An exposed β-strand flanked by charged side chains poses a mixed chemical problem: a binder has to satisfy backbone hydrogen bonds, cover nonpolar patches and accommodate acids and bases lying close together. The target here was such a surface, on the KH type-2 domain of small ribosomal subunit protein uS3 from Syntrophobacter fumaroxidans, and its partner was a 93-residue minibinder. However plausible, all structures and binding effects described here were computed, not measured.

Target sequence: IRDYIKARLYHAGIAKVEIERAANKVKIRIFTARPGIVIGKKGAEIETLRRDLERKFKREILIDIQEVR

Starting binder: SPLDLEYLLEKVFIVEDEDGILTVTLVVARNEDGRVVVLIYIRDEDGNLRVAYLRLTDDPLESVKILIEFFGQPRLEEIIERMANEIEEVLNQ

Computed backbone of the complex, before any changes:
């Protein structure tokens, strides 16, 4: 999962990906220099990412994006 | 093939205490499946940005609590009910 996210978001400058599993949820924290690229116009890119991860891991996905400088 | 989210609400909350000012933006939107998603943007006085994103559950208050717990941001506890009320209000229109 970590490698998939890094490869998918390579152009956003991903510094770190943290993953926590709790109950029926997967919490994914993404540290990036370019949060706008991860979120996308009107949230389109982050929704696409959430749906793809939900399909791959069959769990509810919570995404947290933190800007790093 | 991403699709633009349909924004239903965008509301700004200010949290000010002894640690400074947080500008919190609540966005409620509908995805292509007709499901509601929530984005919470948090910007501090230094300009640092953090964003949480999830699909809304059947209970907006629970959903907001989960986001704030995941942020590890106890300073936002005082606006949890306000944010949940805004979500309920927009969904009942």

In the starting model, the binder's fourth strand paired with target I63, I65 and E67. Binder loops met target K42, E47 and R51, while the binder's first helix lay against target K27, L62 and D64.

## Step 1: R50A

The fourth-strand mutation R50A scored below the start, which remained the running best. Binder R50 had formed a salt bridge with target D64 and rested against Q66, despite the nearby positive charge of target R29. The alanine variant gave no reliable complex, suggesting that those contacts outweighed the repulsion.

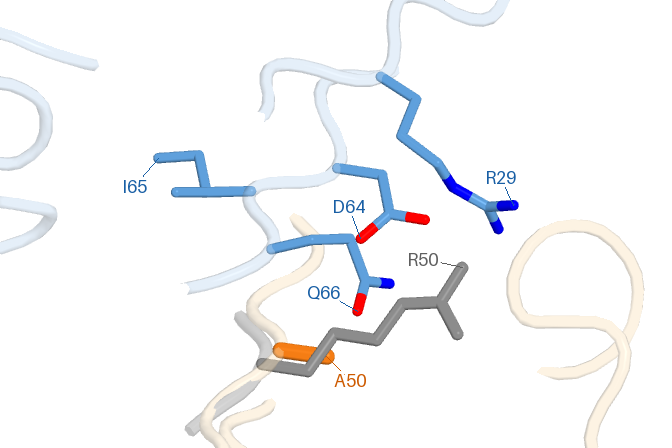
R50A is shown with the old side chain in gray, the new one in orange, and target R29, D64, I65 and Q66 in blue. Throughout, dashed lines are the polar contacts of just the one model drawn; the discussion ignores those that don't recur across predictions.

## Step 2: L39V

On the third strand, L39V was computed to be unfavorable. The leucine had only grazed target I39, yet with valine the binder could not be placed confidently. So slight a contact did not explain the result.

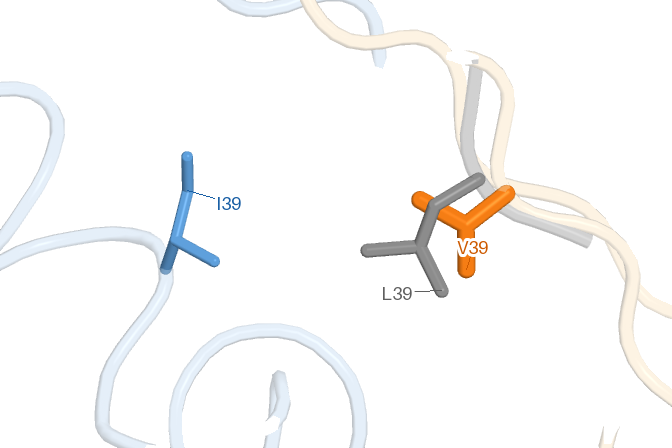
L39V is shown beside target I39.

## Step 3: V51F

V51F, on the fourth strand, scored below the start. The valine had nestled against target I39 while its backbone bonded to target I65. No dependable arrangement emerged for phenylalanine, perhaps because its ring was too bulky to let the strands pair.

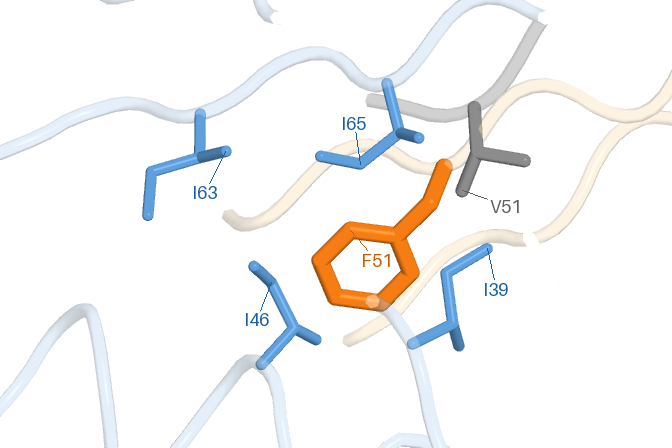
V51F is shown with target I39, I46, I63 and I65.

## Step 4: Y53W/T57N

The double mutation Y53W/T57N was computed to be unfavorable. Binder Y53, on the fourth strand, had lain against target I46, E47, R50 and I63 and hydrogen-bonded to E47, whereas loop residue T57 scarcely reached target E60. The new complex was uncertain. Losing the tyrosine was a plausible cause, but the two effects were not separated.

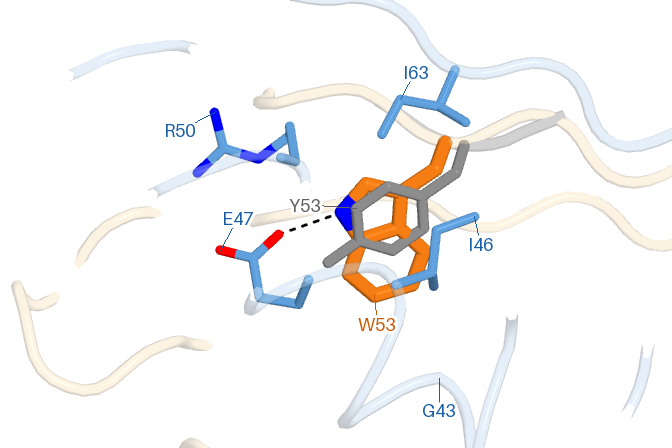
Y53W is shown among target G43, I46, E47, R50 and I63.

## Step 5: R55Y

With R55Y on the fourth strand, the design scored below the start. The arginine had made a salt bridge to target E54 while sitting near target R50. Tyrosine could not keep that ion pair, but without a trustworthy model, lost charge could not be distinguished from a poorly fitting ring.

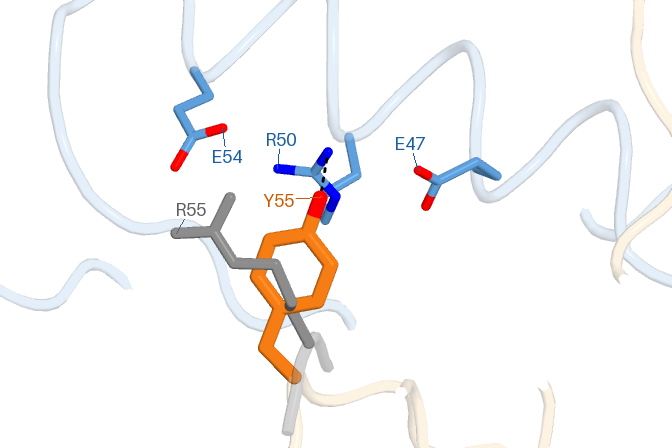
R55Y is shown near target E47, R50 and E54.

## Step 6: I66E

I66E, in the first helix, was computed to be unfavorable. The isoleucine had just brushed target K25 and L62. A glutamate might have paired with the lysine, but the variant had no well-defined binding mode, and the contacts left the outcome unexplained.

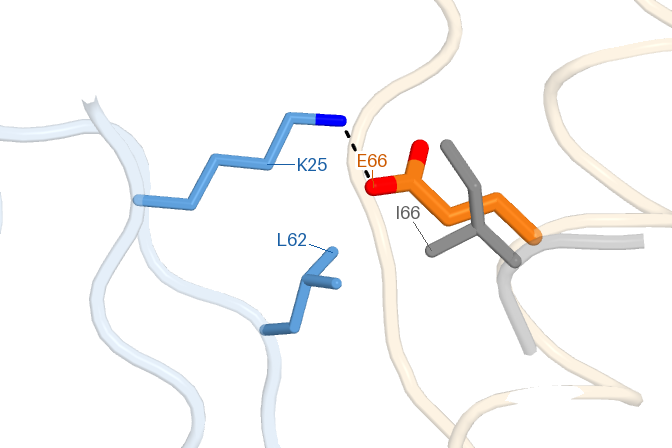
I66E is shown with target K25 and L62.

## Step 7: I66E/F71M

Combining two helix mutations, I66E/F71M scored far above the start and became the running best. Binder E66 formed salt bridges with target K25 and K27 and touched L62. Where F71 had pressed on target D64, M71 only skimmed D64 and R29. Binder R50 also gained a hydrogen bond to target Q66, and binder F70 reached target I28.

Since I66E alone had been unfavorable, methionine made the difference in that background, possibly because a flexible chain let the helix settle. F71M was not tested alone.

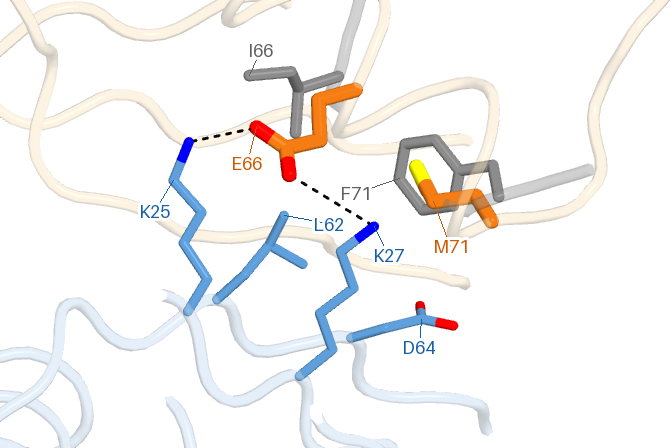
I66E/F71M is shown with target K25, K27, L62 and D64.

## Step 8: L5Y/R55W

L5Y/R55W scored far below the new running best. In a binder loop, L5 had contacted target K42, G43 and E47, with a backbone hydrogen bond to K42. Binder R55 had bridged to target E54 and E60. The variant could not be positioned reliably, and either aromatic ring might have been responsible.

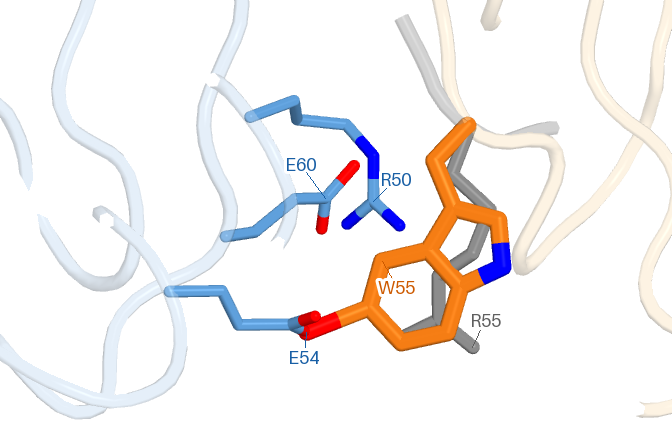
R55W is shown beside target R50, E54 and E60.

## Step 9: Y53R

Y53R was computed to be strongly unfavorable. Arginine kept the backbone bond to target I63 and replaced the hydrogen bond to E47 with a salt bridge. However, it lost the packing against I63 and put a positive charge beside target R50, while binder D4 and L5 let go of target K42. The new ion pair apparently could not replace the fit of tyrosine.

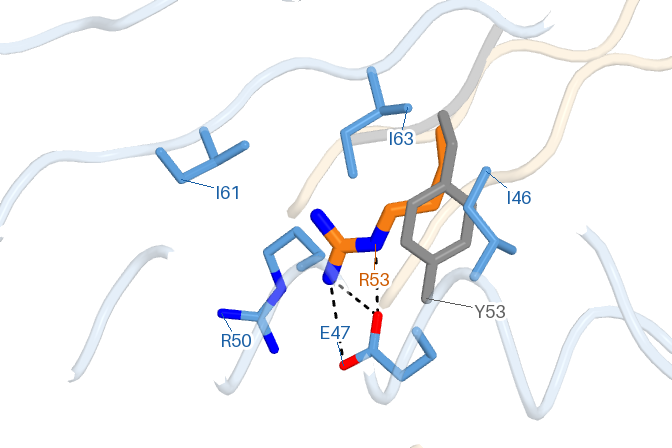
Y53R is shown among target I46, E47, R50, I61 and I63.

## Step 10: N31D/L49F

Mutating the second and fourth strands together, N31D/L49F scored far below the running best. Binder N31 had hydrogen-bonded to target E47, and aspartate turned that pairing into a meeting of two negative charges. Binder F49 kept the contact with target P35 and added packing against I39 and E67, but contacts with target K42 and I63 were lost elsewhere. Repulsion was a likely contributor, though neither mutation was isolated.

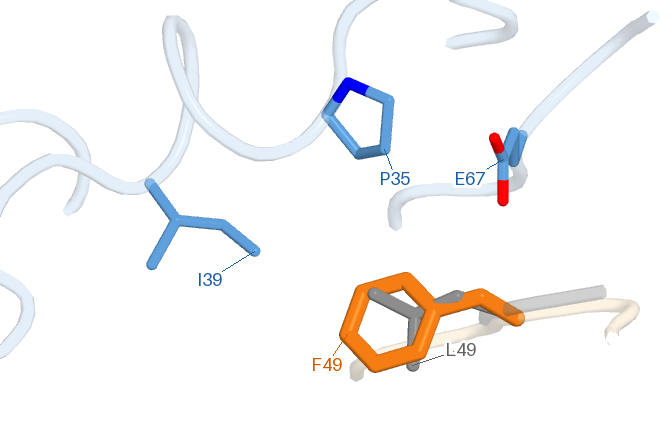
L49F is shown with target P35, I39 and E67.

## Step 11: R55V

R55V was computed to be strongly favorable and was carried forward. Valine still lay against target R50 but brought no positive charge to it. The salt bridges to target E54 and E60 passed to binder R35 on the third strand, which now sat near target R50 itself. Small and β-branched, valine probably suited the strand and left room for R35 in a way that tyrosine and tryptophan might not have, although those were tried in other backgrounds.

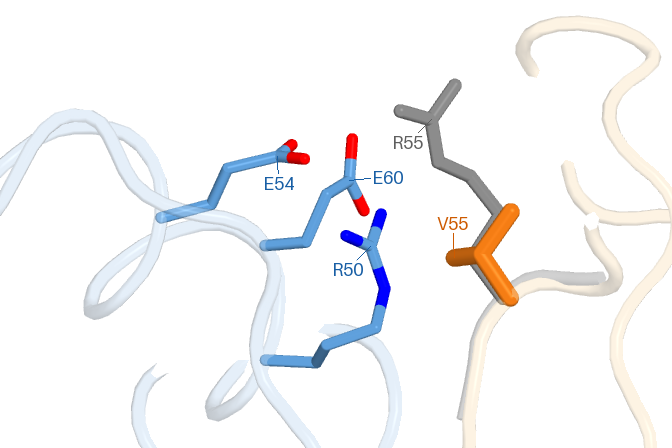
R55V is shown near target R50, E54 and E60.

## Step 12: L49G

Removing a fourth-strand side chain, L49G scored below the running best. The backbone hydrogen bonds to target E67 survived, but the nonpolar contact with target P35 vanished. Glycine's flexibility may also have loosened the strand.

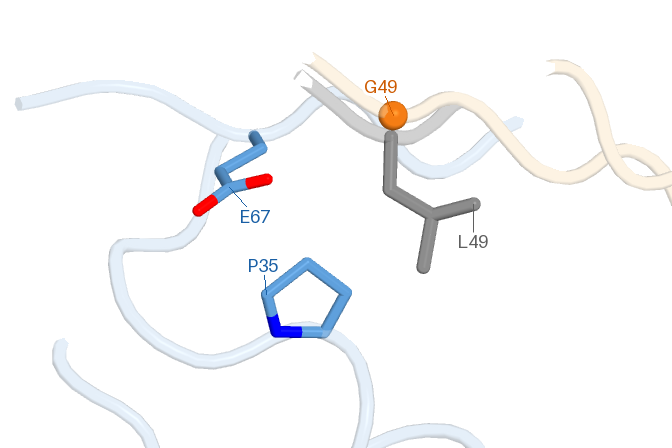
L49G is shown with target P35 and E67.

## Step 13: R50T/E66L

The pair R50T/E66L was computed to be unfavorable. Binder T50 hardly reached target D64 and Q66, giving up arginine's salt bridge and hydrogen bond. Binder L66 touched target K25 and L62 but could not form the salt bridges to K25 and K27. Either loss of charge pairing could have accounted for the decline.

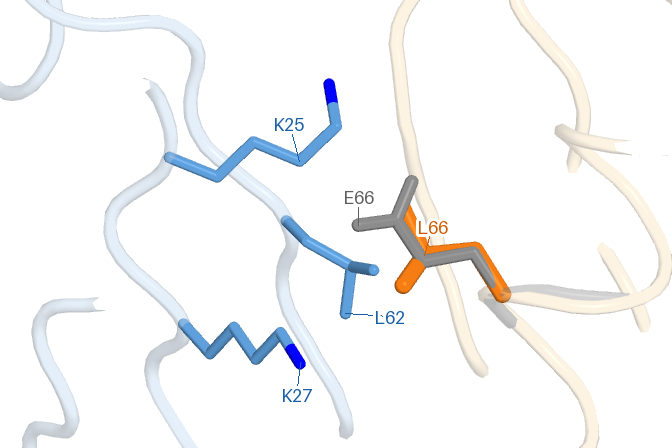
E66L is shown beside target K25, K27 and L62.

## Step 14: L5I

The loop mutation L5I scored below the running best. Leucine had touched target K42, G43 and E47 and made a backbone bond to K42, whereas isoleucine retained only the G43 contact. The two are isomers, so the position of the branch seemed to matter.

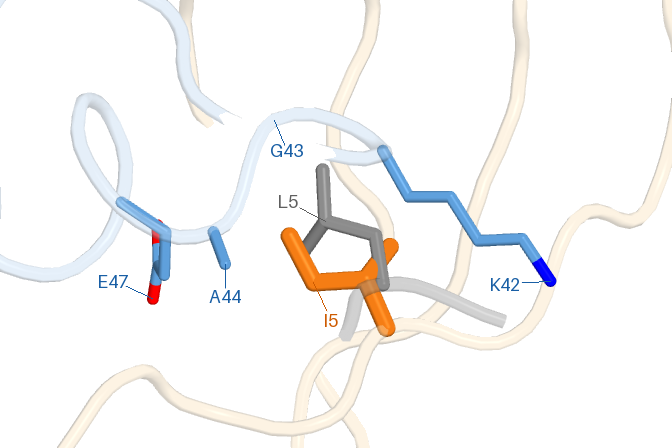
L5I is shown with target K42, G43, A44 and E47.

## Step 15: M71Y

In the first helix, M71Y was computed to be strongly unfavorable. Both side chains made only glancing contact with target R29 and D64, while binder R50 lost its hydrogen bond to target Q66 and leaned on D64. These small shifts did not fully explain so large a drop, though step 7 had also favored methionine over a ring.

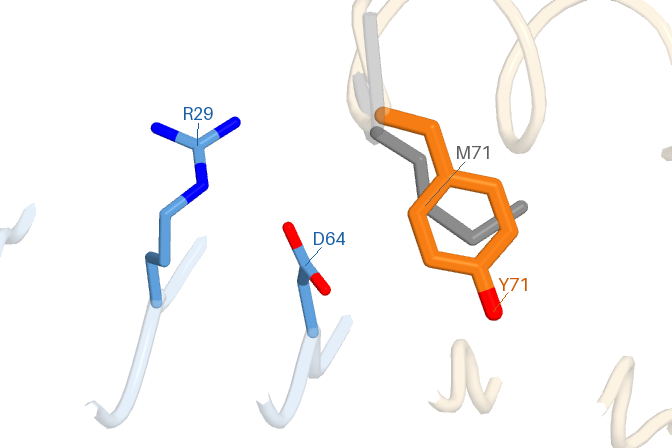
M71Y is shown near target R29 and D64.

## Step 16: R35E

A charge reversal on the third strand, R35E scored far below the running best. Glutamate gained a salt bridge to target R50, but gave up those to E54 and E60 and sat close to the target's acidic E47 and E54. Binder L5 also lost its backbone bond to target K42. On balance, this mixed patch appeared to prefer a positive partner.

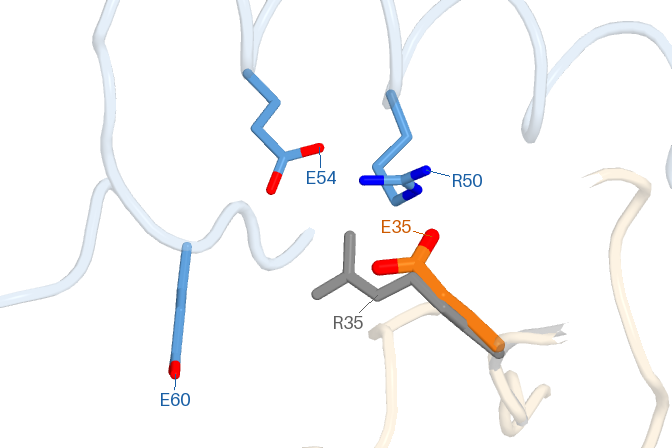
R35E is shown with target R50, E54 and E60.

## Step 17: F70I

The helix mutation F70I was computed to be unfavorable. Phenylalanine had spread over target E20, K27, I28, R29, L62 and D64. Isoleucine kept the backbone hydrogen bond to R29 but covered only K27 and L62, and binder E66 lost its salt bridge to K27. A broad ring seemed better matched to this surface.

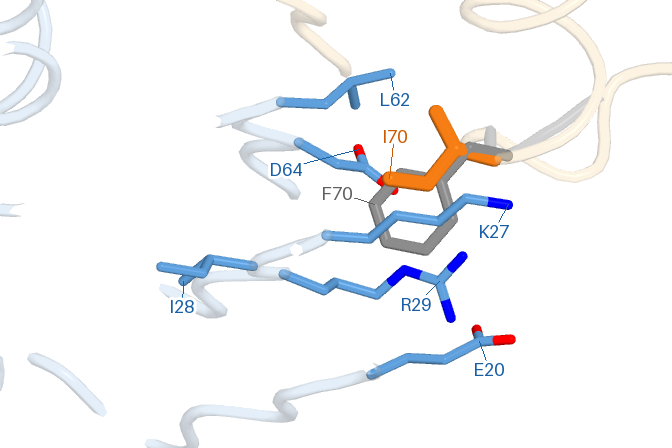
F70I is shown among target E20, K27, I28, R29, L62 and D64.

## Step 18: L67A

L67A, in the same helix, scored above the running best and was kept. Alanine retained little of leucine's contact with target L62, and binder E66 also moved off L62, while binder M71 settled against target D64. The smaller residue may have let the helix seat differently, but the contacts alone did not explain the gain.

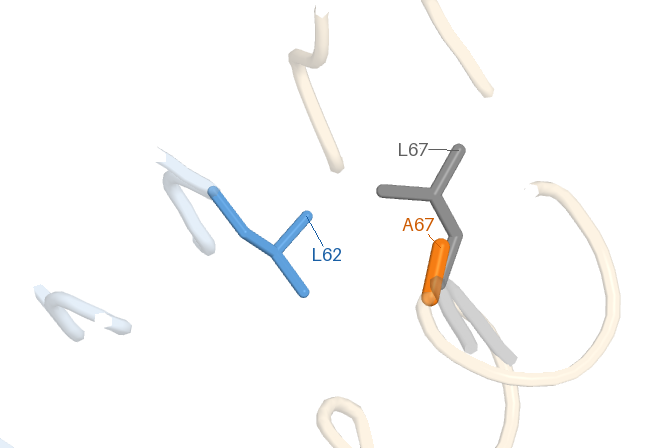
L67A is shown beside target L62.

## Step 19: F70Y

F70Y scored about level with the running best and was not adopted. Tyrosine preserved the ring's contacts and added hydrogen bonds to the backbone of target K27 and R29, while binder L3 reached target A44 and R51. The new bonds may only have repaid the cost of taking the hydroxyl out of water.

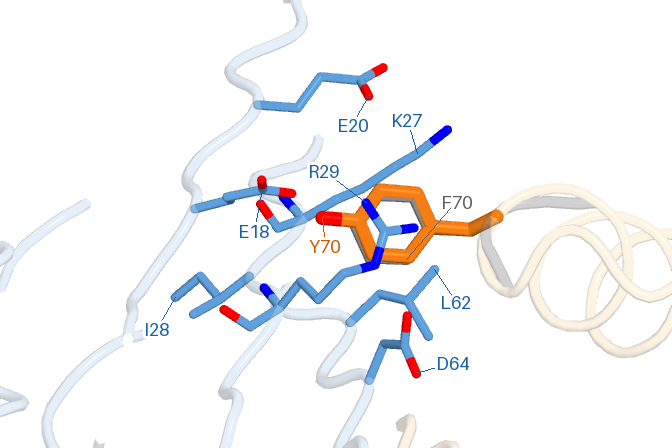
F70Y is shown with target E18, E20, K27, I28, R29, L62 and D64.

## The overall best and the target's preferences

The overall best was the design from step 18, which carried R55V/I66E/L67A/F71M. It scored far above the start, and its interface was predicted with confidence.

Final binder: SPLDLEYLLEKVFIVEDEDGILTVTLVVARNEDGRVVVLIYIRDEDGNLRVAYLVLTDDPLESVKEAIEFMGQPRLEEIIERMANEIEEVLNQ

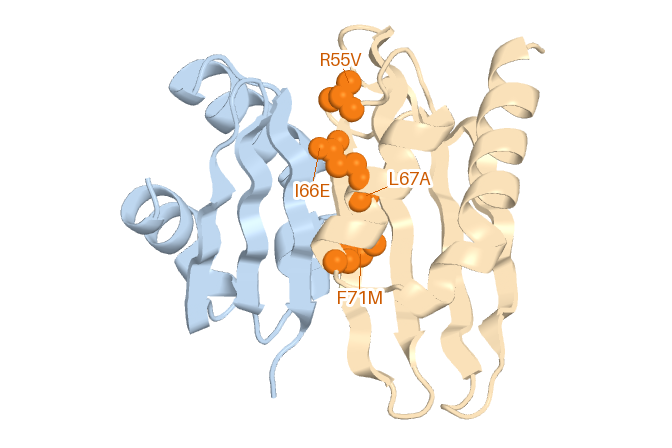
The final complex is shown with the target in pale blue, the binder in pale orange, and the side chains that differ from the start as orange spheres.

The predictions favored a binder strand paired with target I63, I65 and E67. Along that strand, they preferred leucine at 49 against target P35, a compact valine at 51 against target I39, tyrosine at 53 against the target helix, and valine at 55. Binder L5 held the target loop around K42. In the binder helix, the preferred combination was phenylalanine or tyrosine at 70, a small alanine at 67 and a flexible methionine at 71.

Around this core, the favored polar pairs were binder R50 with target D64, binder R35 with target E54 and E60, and binder E66 with target K25 and K27, the last in the company of M71. Neutral binder N31 supplied a hydrogen bond to target E47, although its role was not tested alone.

The predictions argued against aromatic rings at binder positions 51, 55 and 71, an acid at 35, arginine at 53, isoleucine at 5 or 70, and shorter side chains at 39, 49 or 50. An added salt bridge was not enough when it brought like charges together or displaced good packing.